# Side-chain replacements in a minibinder against a DUF6843 protein

A tyrosine, preceded by a pair of glycines and followed by a threonine, marks the site studied here on a DUF6843 domain-containing protein from Bacillales. The structures and outcomes described are computed predictions that have had no experimental test.

Target sequence: MVGIVWWISKPNTETTIVYHLLEGFKGCINVNFNQPNEKELEIVNDTLLFVVSEHGDILTSSPYTFITDLGWHKEKAYYVDKDGKPINEINITEFPIGGYTSNGNLLSERMTRTFDPNQEQCY

Starting minibinder, 81 residues: NRRPRRKLTVAVDSGRRNPDDGSIGPPFEVEVDIAPDMSEAEIERIARRAAREARERYGPEVVDEESFRRFAVHAIRRALQ

Predicted starting complex, target first:
């Protein structure tokens, strides 16, 4: 079983990335890293919370290495009401896996996730 | 009129979730050479090659080749805008 190597080298983190999507949102989100004058990412109670705008964008001053330094981690997503209260969990395993892009400029570092099962890629 | 090629890093998350706990690992990175005058057919061919390279390097149990290919096409198109 070849996979045992990556499980042995996990950093024993229990961090979960949680996405809060406004009820009815379908589409793609983009986390844009290294953005000046934006908030830094932080982990609170083993949770990295992304509150997604109605347009699917998140801006942070933190670098993409904040995410890669988590190593293995869980992801969860919820629809929330207008006050940010969770309504229901989204089964995130039903969505295509996103990715990371950069054109060599730190301001271009961007992580993408898809929350629309009818779309294959986010642009 | 030819334009110089440049390198683009394409990364896709593990491609597969751990079935026991749903966790994902760090993304897998592949560099591709792109040029500003690439056709859609050339973009598709390069994305397929990158996806096969990632799968060969890291194995099918962690790389979903089709997901990687699709995101690579997107990444190349975005870089050429």
């Amino acid at each position: 079983m070849v996979g045992i190597v990556w499980w042995i080298s996990k950093p024993n983190t229990e961090t979960t990335i949680v996405y809060h999507l406004l009820e009815g949102f379908k589409g793609c989100i983009n986390v844009n890293f290294n953005q000046p004058n934006e908030k830094e990412l932080e982990i609170v109670n083993d949770t990295l919370l992304f509150v997604v705008s109605e347009h699917g964008d998140i801006l942070t001053s933190s670098p993409y290495t904040f995410i890669t330094d988590l190593g293995w981690h869980k992801e969860k997503a919820y629809y929330v009401d207008k006050d940010g209260k969770p309504i229901n969990e989204i089964n995130i395993t039903e969505f295509p896996i996103g990715g990371y892009t950069s054109n060599g400029n730190l301001l271009s570092e961007r992580m993408t996730r898809t929350f629309d099962p009818n779309q294959e890629q986010c642009y | 009129n030819r334009r110089p090629r440049r390198k683009l890093t394409v990364a896709v998350d593990s491609g597969r979730r751990n079935p026991d706990d749903g966790s994902i690992g760090p993304p897998f990175e592949v560099e591709v050479d792109i040029a500003p005058d690439m056709s859609e057919a050339e973009i598709e061919r390069i994305a397929r090659r990158a996806a096969r390279e990632a799968r060969e390097r890291y194995g099918p149990e962690v790389v979903d080749e089709e997901s990687f290919r699709r995101f690579a096409v997107h990444a190349i198109r975005r870089a050429l805008q």

The binder's first strand initially lay against target Tyr100, a loop reached target His73 and Glu75, and the second helix covered target Gly98 to Thr101. Each candidate was compared with the baseline, the best design up to that point.

## E61M + A75K

With E61M + A75K, predicted binding was much weaker, and no reliable pose emerged. Binder Glu61, in a loop, had made no steady contact, whereas Ala75, in the second helix, had rested on target Thr101. A lysine there may have been repelled by the nearby target Arg110, although the replacements were not separated.

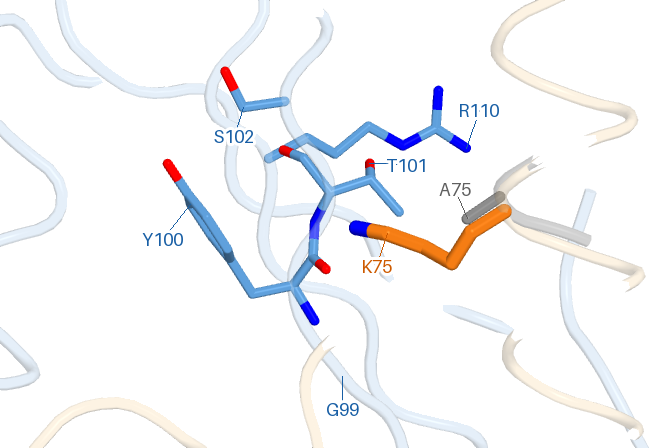
A75K laid onto the earlier pose near target Thr101 and Arg110, with the old side chain gray, the new one orange and target residues blue. In every panel, a dashed line is a polar contact in that particular model; the text follows the consensus of the predictions, so the two can differ.

## V10L + D21Q

Predicted affinity was lower for V10L + D21Q, whose placement was uncertain. Binder Val10 had only grazed target Tyr100 from the first strand, and the loop residue Asp21 had lain against target Lys74. Glutamine removed a negative charge beside that lysine, one possible cost.

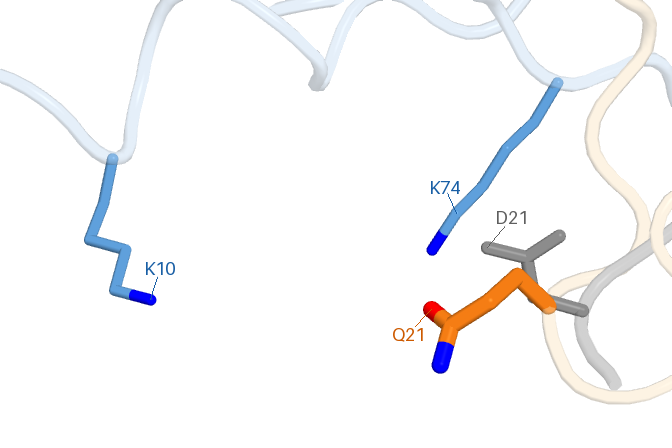
D21Q with target Lys10 and Lys74.

## A11E + G15D

A11E + G15D left predicted affinity essentially unchanged. The pose shifted: binder residue 11 lost its backbone hydrogen bond and packing with target Tyr100, and loop residue 15 lost a faint contact with target Ile97. New contacts may have compensated, as binder Ile24 reached Ile97 and Arg78 hydrogen-bonded to the backbone of target Ser108. The starting design remained the baseline.

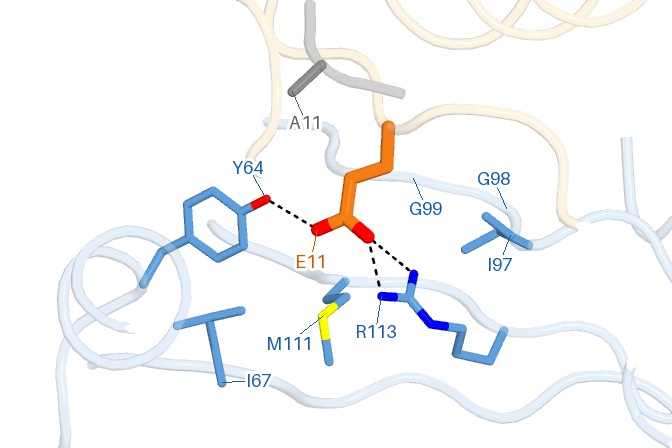
A11E near target Tyr64 and Gly99, with the old binder laid onto the new pose.

## N18I + G25L

N18I + G25L weakened predicted binding and left the pose unresolved. In the binder's loop, Asn18 had lacked a stable contact, while Gly25 had brushed target Gly71 and Trp72. Glycine permits backbone angles unfavorable to other residues, which this loop may have needed.

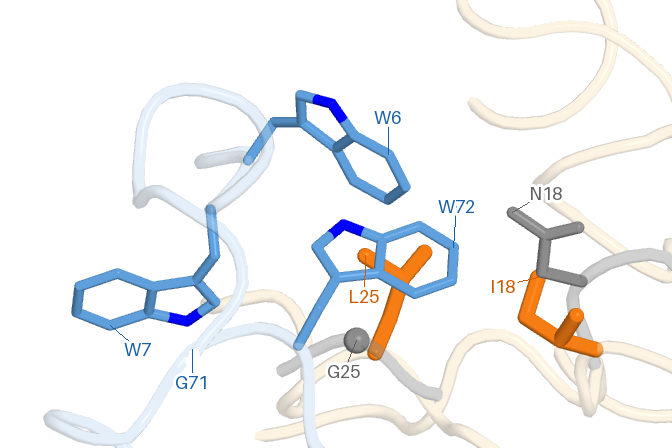
G25L and N18I with target Trp6, Trp7, Gly71 and Trp72.

## V12I + G25D

For V12I + G25D, predicted affinity was far lower, with no dependable model of the complex. Binder Val12, in the first strand, had lightly touched target Ile97 to Gly99. Isoleucine added little bulk, and the loss of the flexible binder Gly25 was again a plausible but unproven cause.

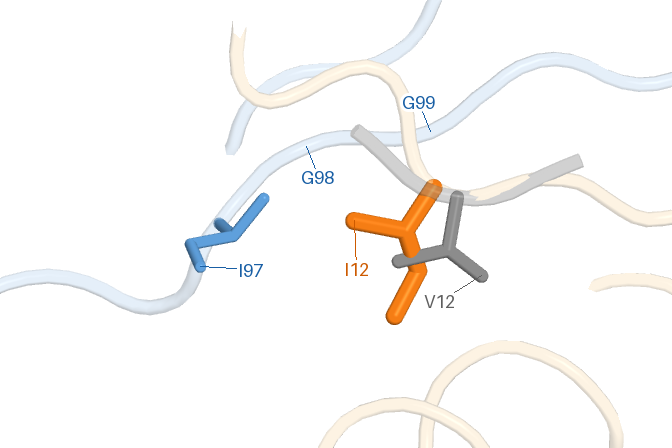
V12I with target Ile97, Gly98 and Gly99.

## R17E + R78P

Predicted binding was weaker with R17E + R78P, and the binder could not be placed reliably. Its loop residue Arg17 had formed a salt bridge with target Glu75, a pairing that glutamate would turn repulsive. Binder Arg78 had hydrogen-bonded to target Thr101, which proline could not do, and proline also tends to disrupt helices.

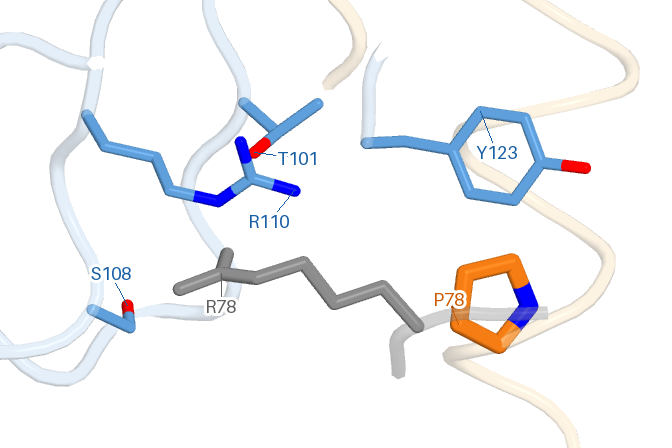
R78P with target Thr101, Ser108, Arg110 and Tyr123.

## I24Y + A75P

The I24Y + A75P candidate had much lower predicted affinity and an uncertain pose. Binder Ile24 had packed against target His73 and Glu75, with a backbone hydrogen bond to His73. Tyrosine may have crowded this loop contact, or proline may have distorted the helix over target Thr101.

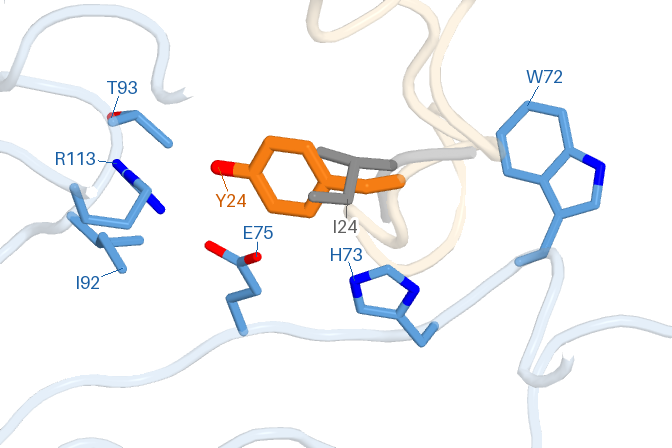
I24Y with target Trp72, His73 and Glu75.

## R70Y + H74W

R70Y + H74W lowered predicted affinity, and no convincing pose was found. On the binder's second helix, Arg70 had formed a salt bridge with target Glu120, and His74 had leaned on target Tyr123. The aromatic replacements removed that charge pair and added bulk that perhaps did not fit.

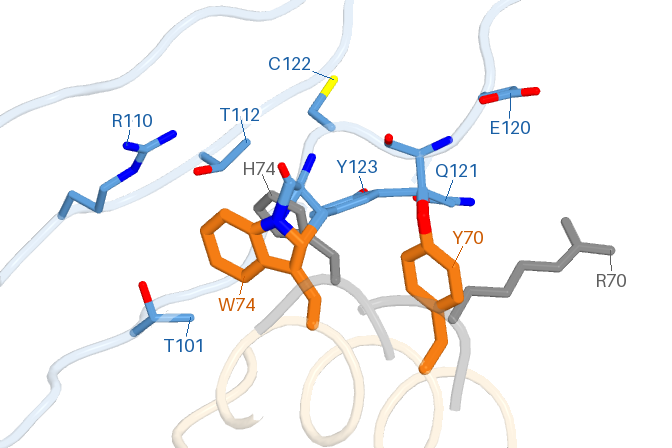
H74W and R70Y with target Glu120 to Tyr123.

## F71Y + A75R

Predicted binding became much weaker with F71Y + A75R, leaving the new contacts undetermined. Binder Phe71 had spread from the second helix across target Gly98 to Thr101. Tyrosine added only a hydroxyl, whereas arginine at binder position 75, like the earlier lysine, would bring a long, positive side chain toward target Arg110.

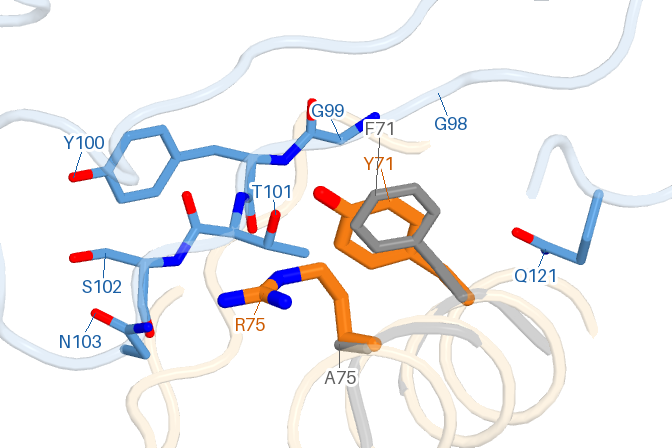
F71Y and A75R laid onto the earlier pose near target Gly98 to Asn103.

## G25W + R78K

G25W + R78K gave lower predicted affinity without a settled pose. Tryptophan replaced the binder's flexible loop glycine beside target Trp72. Lysine preserved the charge of binder Arg78 but not its flat guanidinium group, which may have suited hydrogen bonding to target Thr101 and packing against target Arg110.

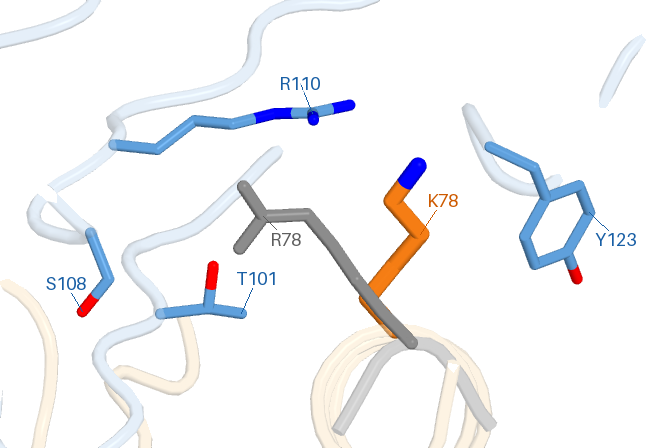
R78K laid onto the earlier pose near target Thr101 and Arg110.

## R17K + A75L

With R17K + A75L, predicted binding was weaker and the binder's position doubtful. Lysine could in principle have kept binder Arg17's salt bridge with target Glu75, though with different reach. Leucine at binder position 75 added a greasy branch near the polar target Thr101 and Arg110. Either could have been responsible.

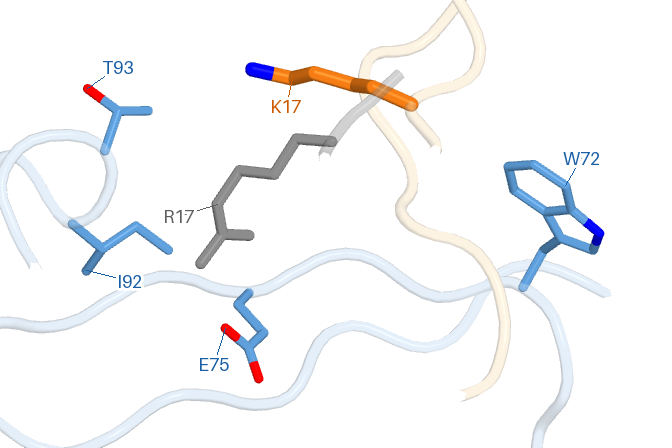
R17K with target Trp72, Glu75, Ile92 and Thr93.

## R6F + F71Y

Predicted affinity held roughly steady with R6F + F71Y, and the baseline was retained. Binder loop residue 6 lost a marginal contact with target Asn103. Binder Tyr71 hydrogen-bonded to the backbone of target Gly99 and packed against Gly99, Thr101, Gln121 and Tyr123. This tolerance of tyrosine suggested that A75R had been the main liability in F71Y + A75R.

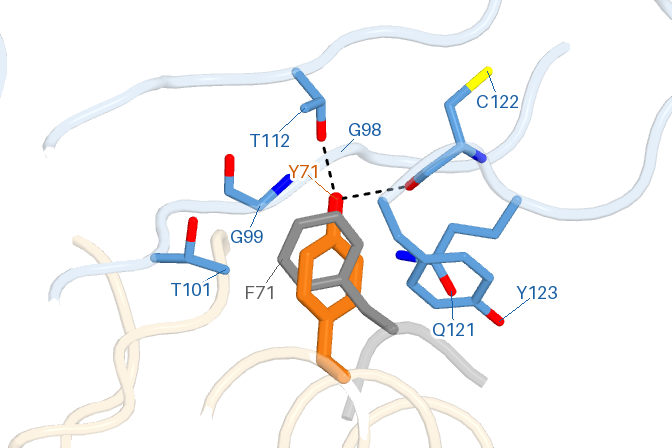
F71Y with target Gly99, Thr101, Gln121 and Tyr123.

## D13A + S67A

D13A + S67A raised predicted affinity and became the baseline. In the first strand, binder residue 13 gave up packing on target Ile97 and a salt bridge with target Arg113, settling instead against target Tyr100, while binder Ile24 reached Ile97. A small nonpolar group may have suited the aromatic ring better than a carboxylate. Binder residue 67 made no steady contact in either form, but alanine could have stabilized its helix.

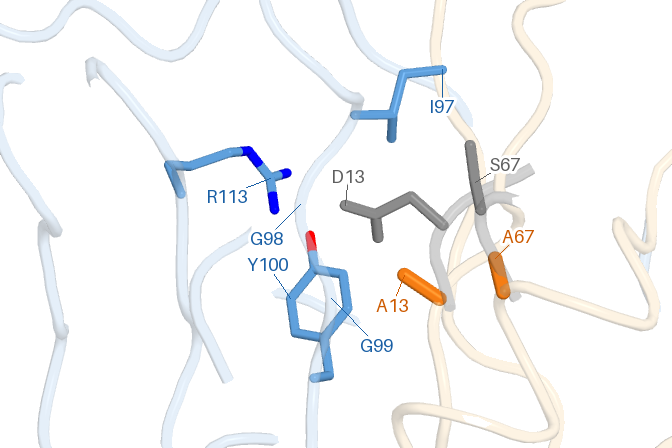
D13A and S67A with target Ile97 to Tyr100 and Arg113.

## K7P + V12N

Predicted binding was weaker for K7P + V12N. Neither binder position had held a steady contact in the baseline. Pro7 now skimmed target Ser102 and Asn103, Asn12 skimmed target Ile97 to Gly99, and binder Arg17 gained a hydrogen bond to the backbone of target Ile92. These contacts did not explain the decline, although asparagine generally suits strands less well than valine.

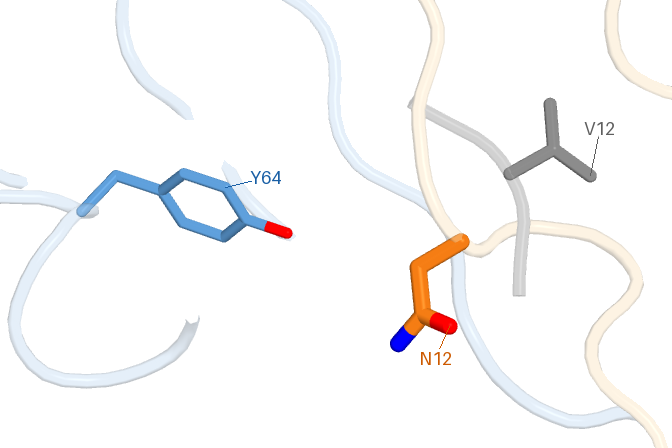
V12N with target Tyr64, the old binder laid onto the new pose.

## F28H + A75E

F28H + A75E made predicted binding much stronger, and both replacements entered the baseline. Binder Glu75 kept alanine's packing on target Thr101 and added a salt bridge with target Arg110. Binder residue 28, in the second strand, had no steady target contact before or after, so the charge pair was the likelier cause, though it was not tested alone.

The pose also shifted. Binder Ala13 now paired its backbone with target Tyr100, and Ala11 made backbone hydrogen bonds to target Thr101 and Ser102. Binder Pro27 left target Thr68, and Phe71 left Thr101.

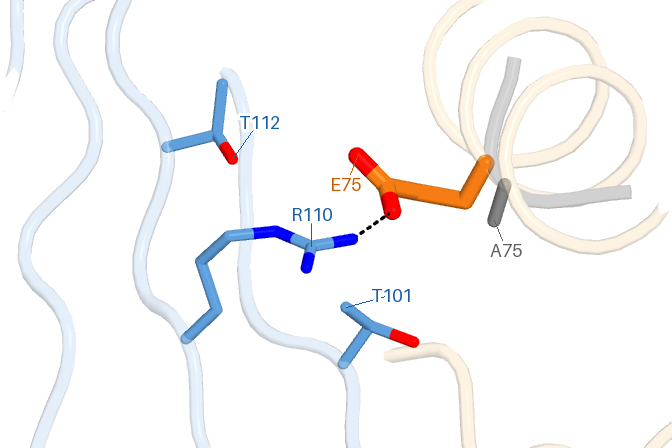
A75E with target Thr101, Arg110 and Thr112, the old binder laid onto the new pose.

## A13L + F71P

Predicted affinity fell sharply with A13L + F71P. Binder Leu13 packed on target Met111 instead of Tyr100, and the strand slipped back to pairing binder Ala11 with Tyr100. Binder Phe71 had covered target Gly98 to Tyr100, Thr112 and Tyr123, but proline touched only Gly98. Crowding in the strand, loss of the ring and distortion of the helix could each have contributed.

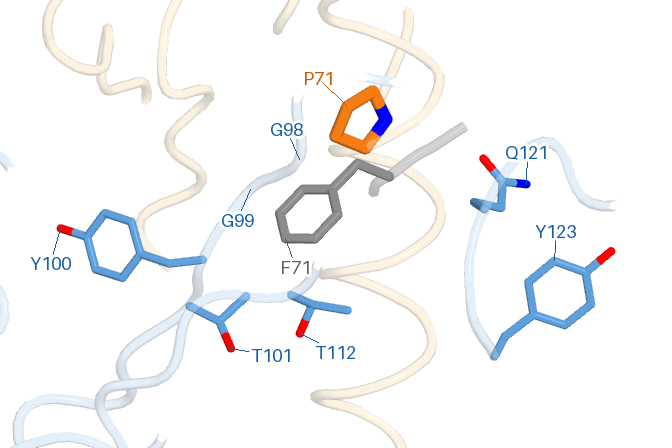
F71P with target Gly98 to Thr101, Thr112 and Tyr123.

## I24L + E75F

I24L + E75F resulted in weaker predicted binding. Binder Leu24 preserved isoleucine's contacts with target His73, Glu75 and Ile97, and added a hydrogen bond to His73. Binder Phe75 still lay on target Thr101 but could not form the salt bridge with Arg110. That loss seemed the likelier cause, consistent with a preference for an acid here.

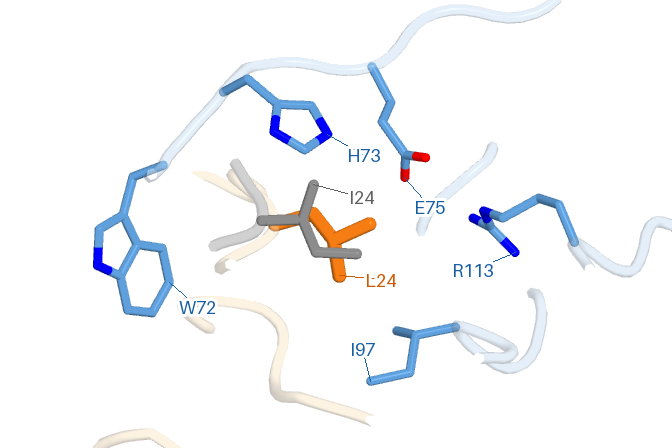
I24L with target His73, Glu75 and Ile97.

## S14N + H74N

The S14N + H74N candidate had lower predicted affinity. Binder strand residue 14 exchanged a hydrogen bond to the backbone of target Gly98 for packing on Ile97. Binder Asn74 scarcely reached target Tyr123, which histidine had packed against, and binder Arg70 also left that ring as Arg77 arrived. The serine hydroxyl and the histidine ring may both have mattered.

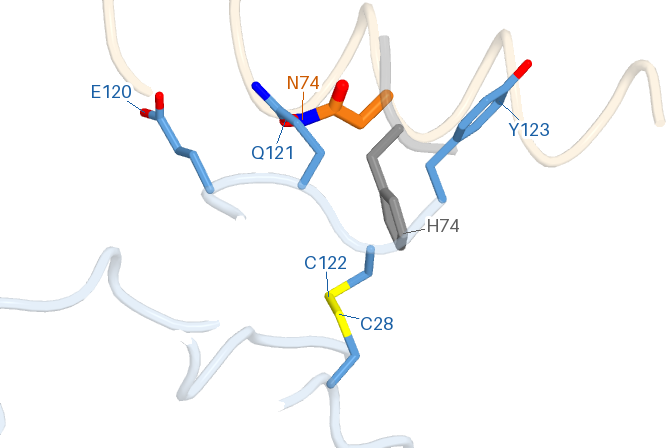
H74N with target Cys28 and Glu120 to Tyr123.

## V12M + F71L

With V12M + F71L, predicted binding was far weaker. Binder Met12, like valine, made only glancing contacts. Binder Leu71 packed on target Thr101 and Tyr123 but no longer covered Gly98 to Tyr100, and the binder's strand again reverted to its earlier pairing. A flat ring probably fitted over the exposed glycine backbone better than a branched chain did.

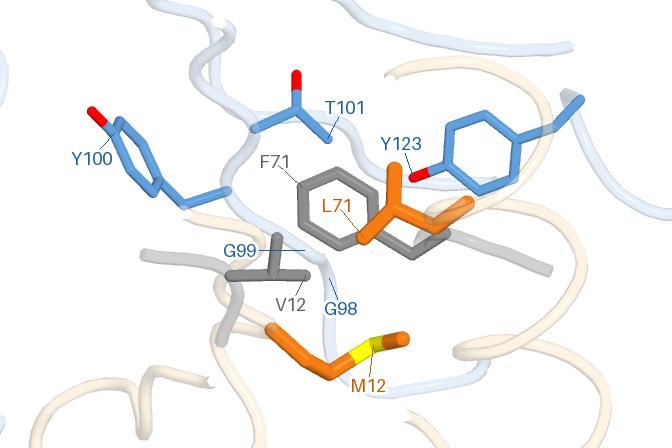
F71L and V12M with target Gly98 to Thr101 and Tyr123, the old binder laid onto the new pose.

## Preferences of the target

The best design carried D13A + F28H + S67A + A75E. Its interface was modelled with confidence, and its predicted affinity was much higher than at the start.

Final sequence: NRRPRRKLTVAVASGRRNPDDGSIGPPHEVEVDIAPDMSEAEIERIARRAAREARERYGPEVVDEEAFRRFAVHEIRRALQ

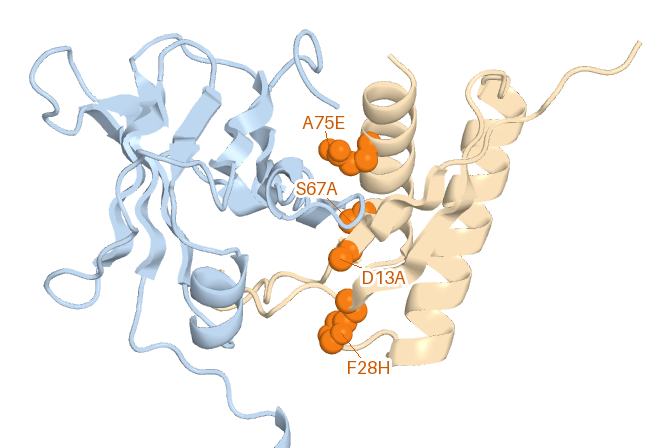
The final complex, with the target pale blue, the binder pale orange and the side chains that differ from the start as orange spheres.

Because replacements came in pairs, preferences at single positions remained inferences. The predictions favored a binder strand paired with target Tyr100 to Ser102 through Ala11 and a small, nonpolar residue 13, with binder Ser14 bonded to target Gly98. On the helix, they favored an aromatic ring at 71 over the target's glycines, histidine at 74 against target Tyr123, glutamate at 75 facing target Arg110, and arginine at 78, finally bonded to target Asn30. In the binder's loop, they favored Arg17 opposite target Glu75, an aliphatic residue 24 against target His73 and Ile97, and glycine at 25.

The predictions disfavored candidates with positive or bulky hydrophobic residues at binder position 75, proline in the contacting helix, a non-aromatic residue 71, or any of the side chains tried at 25.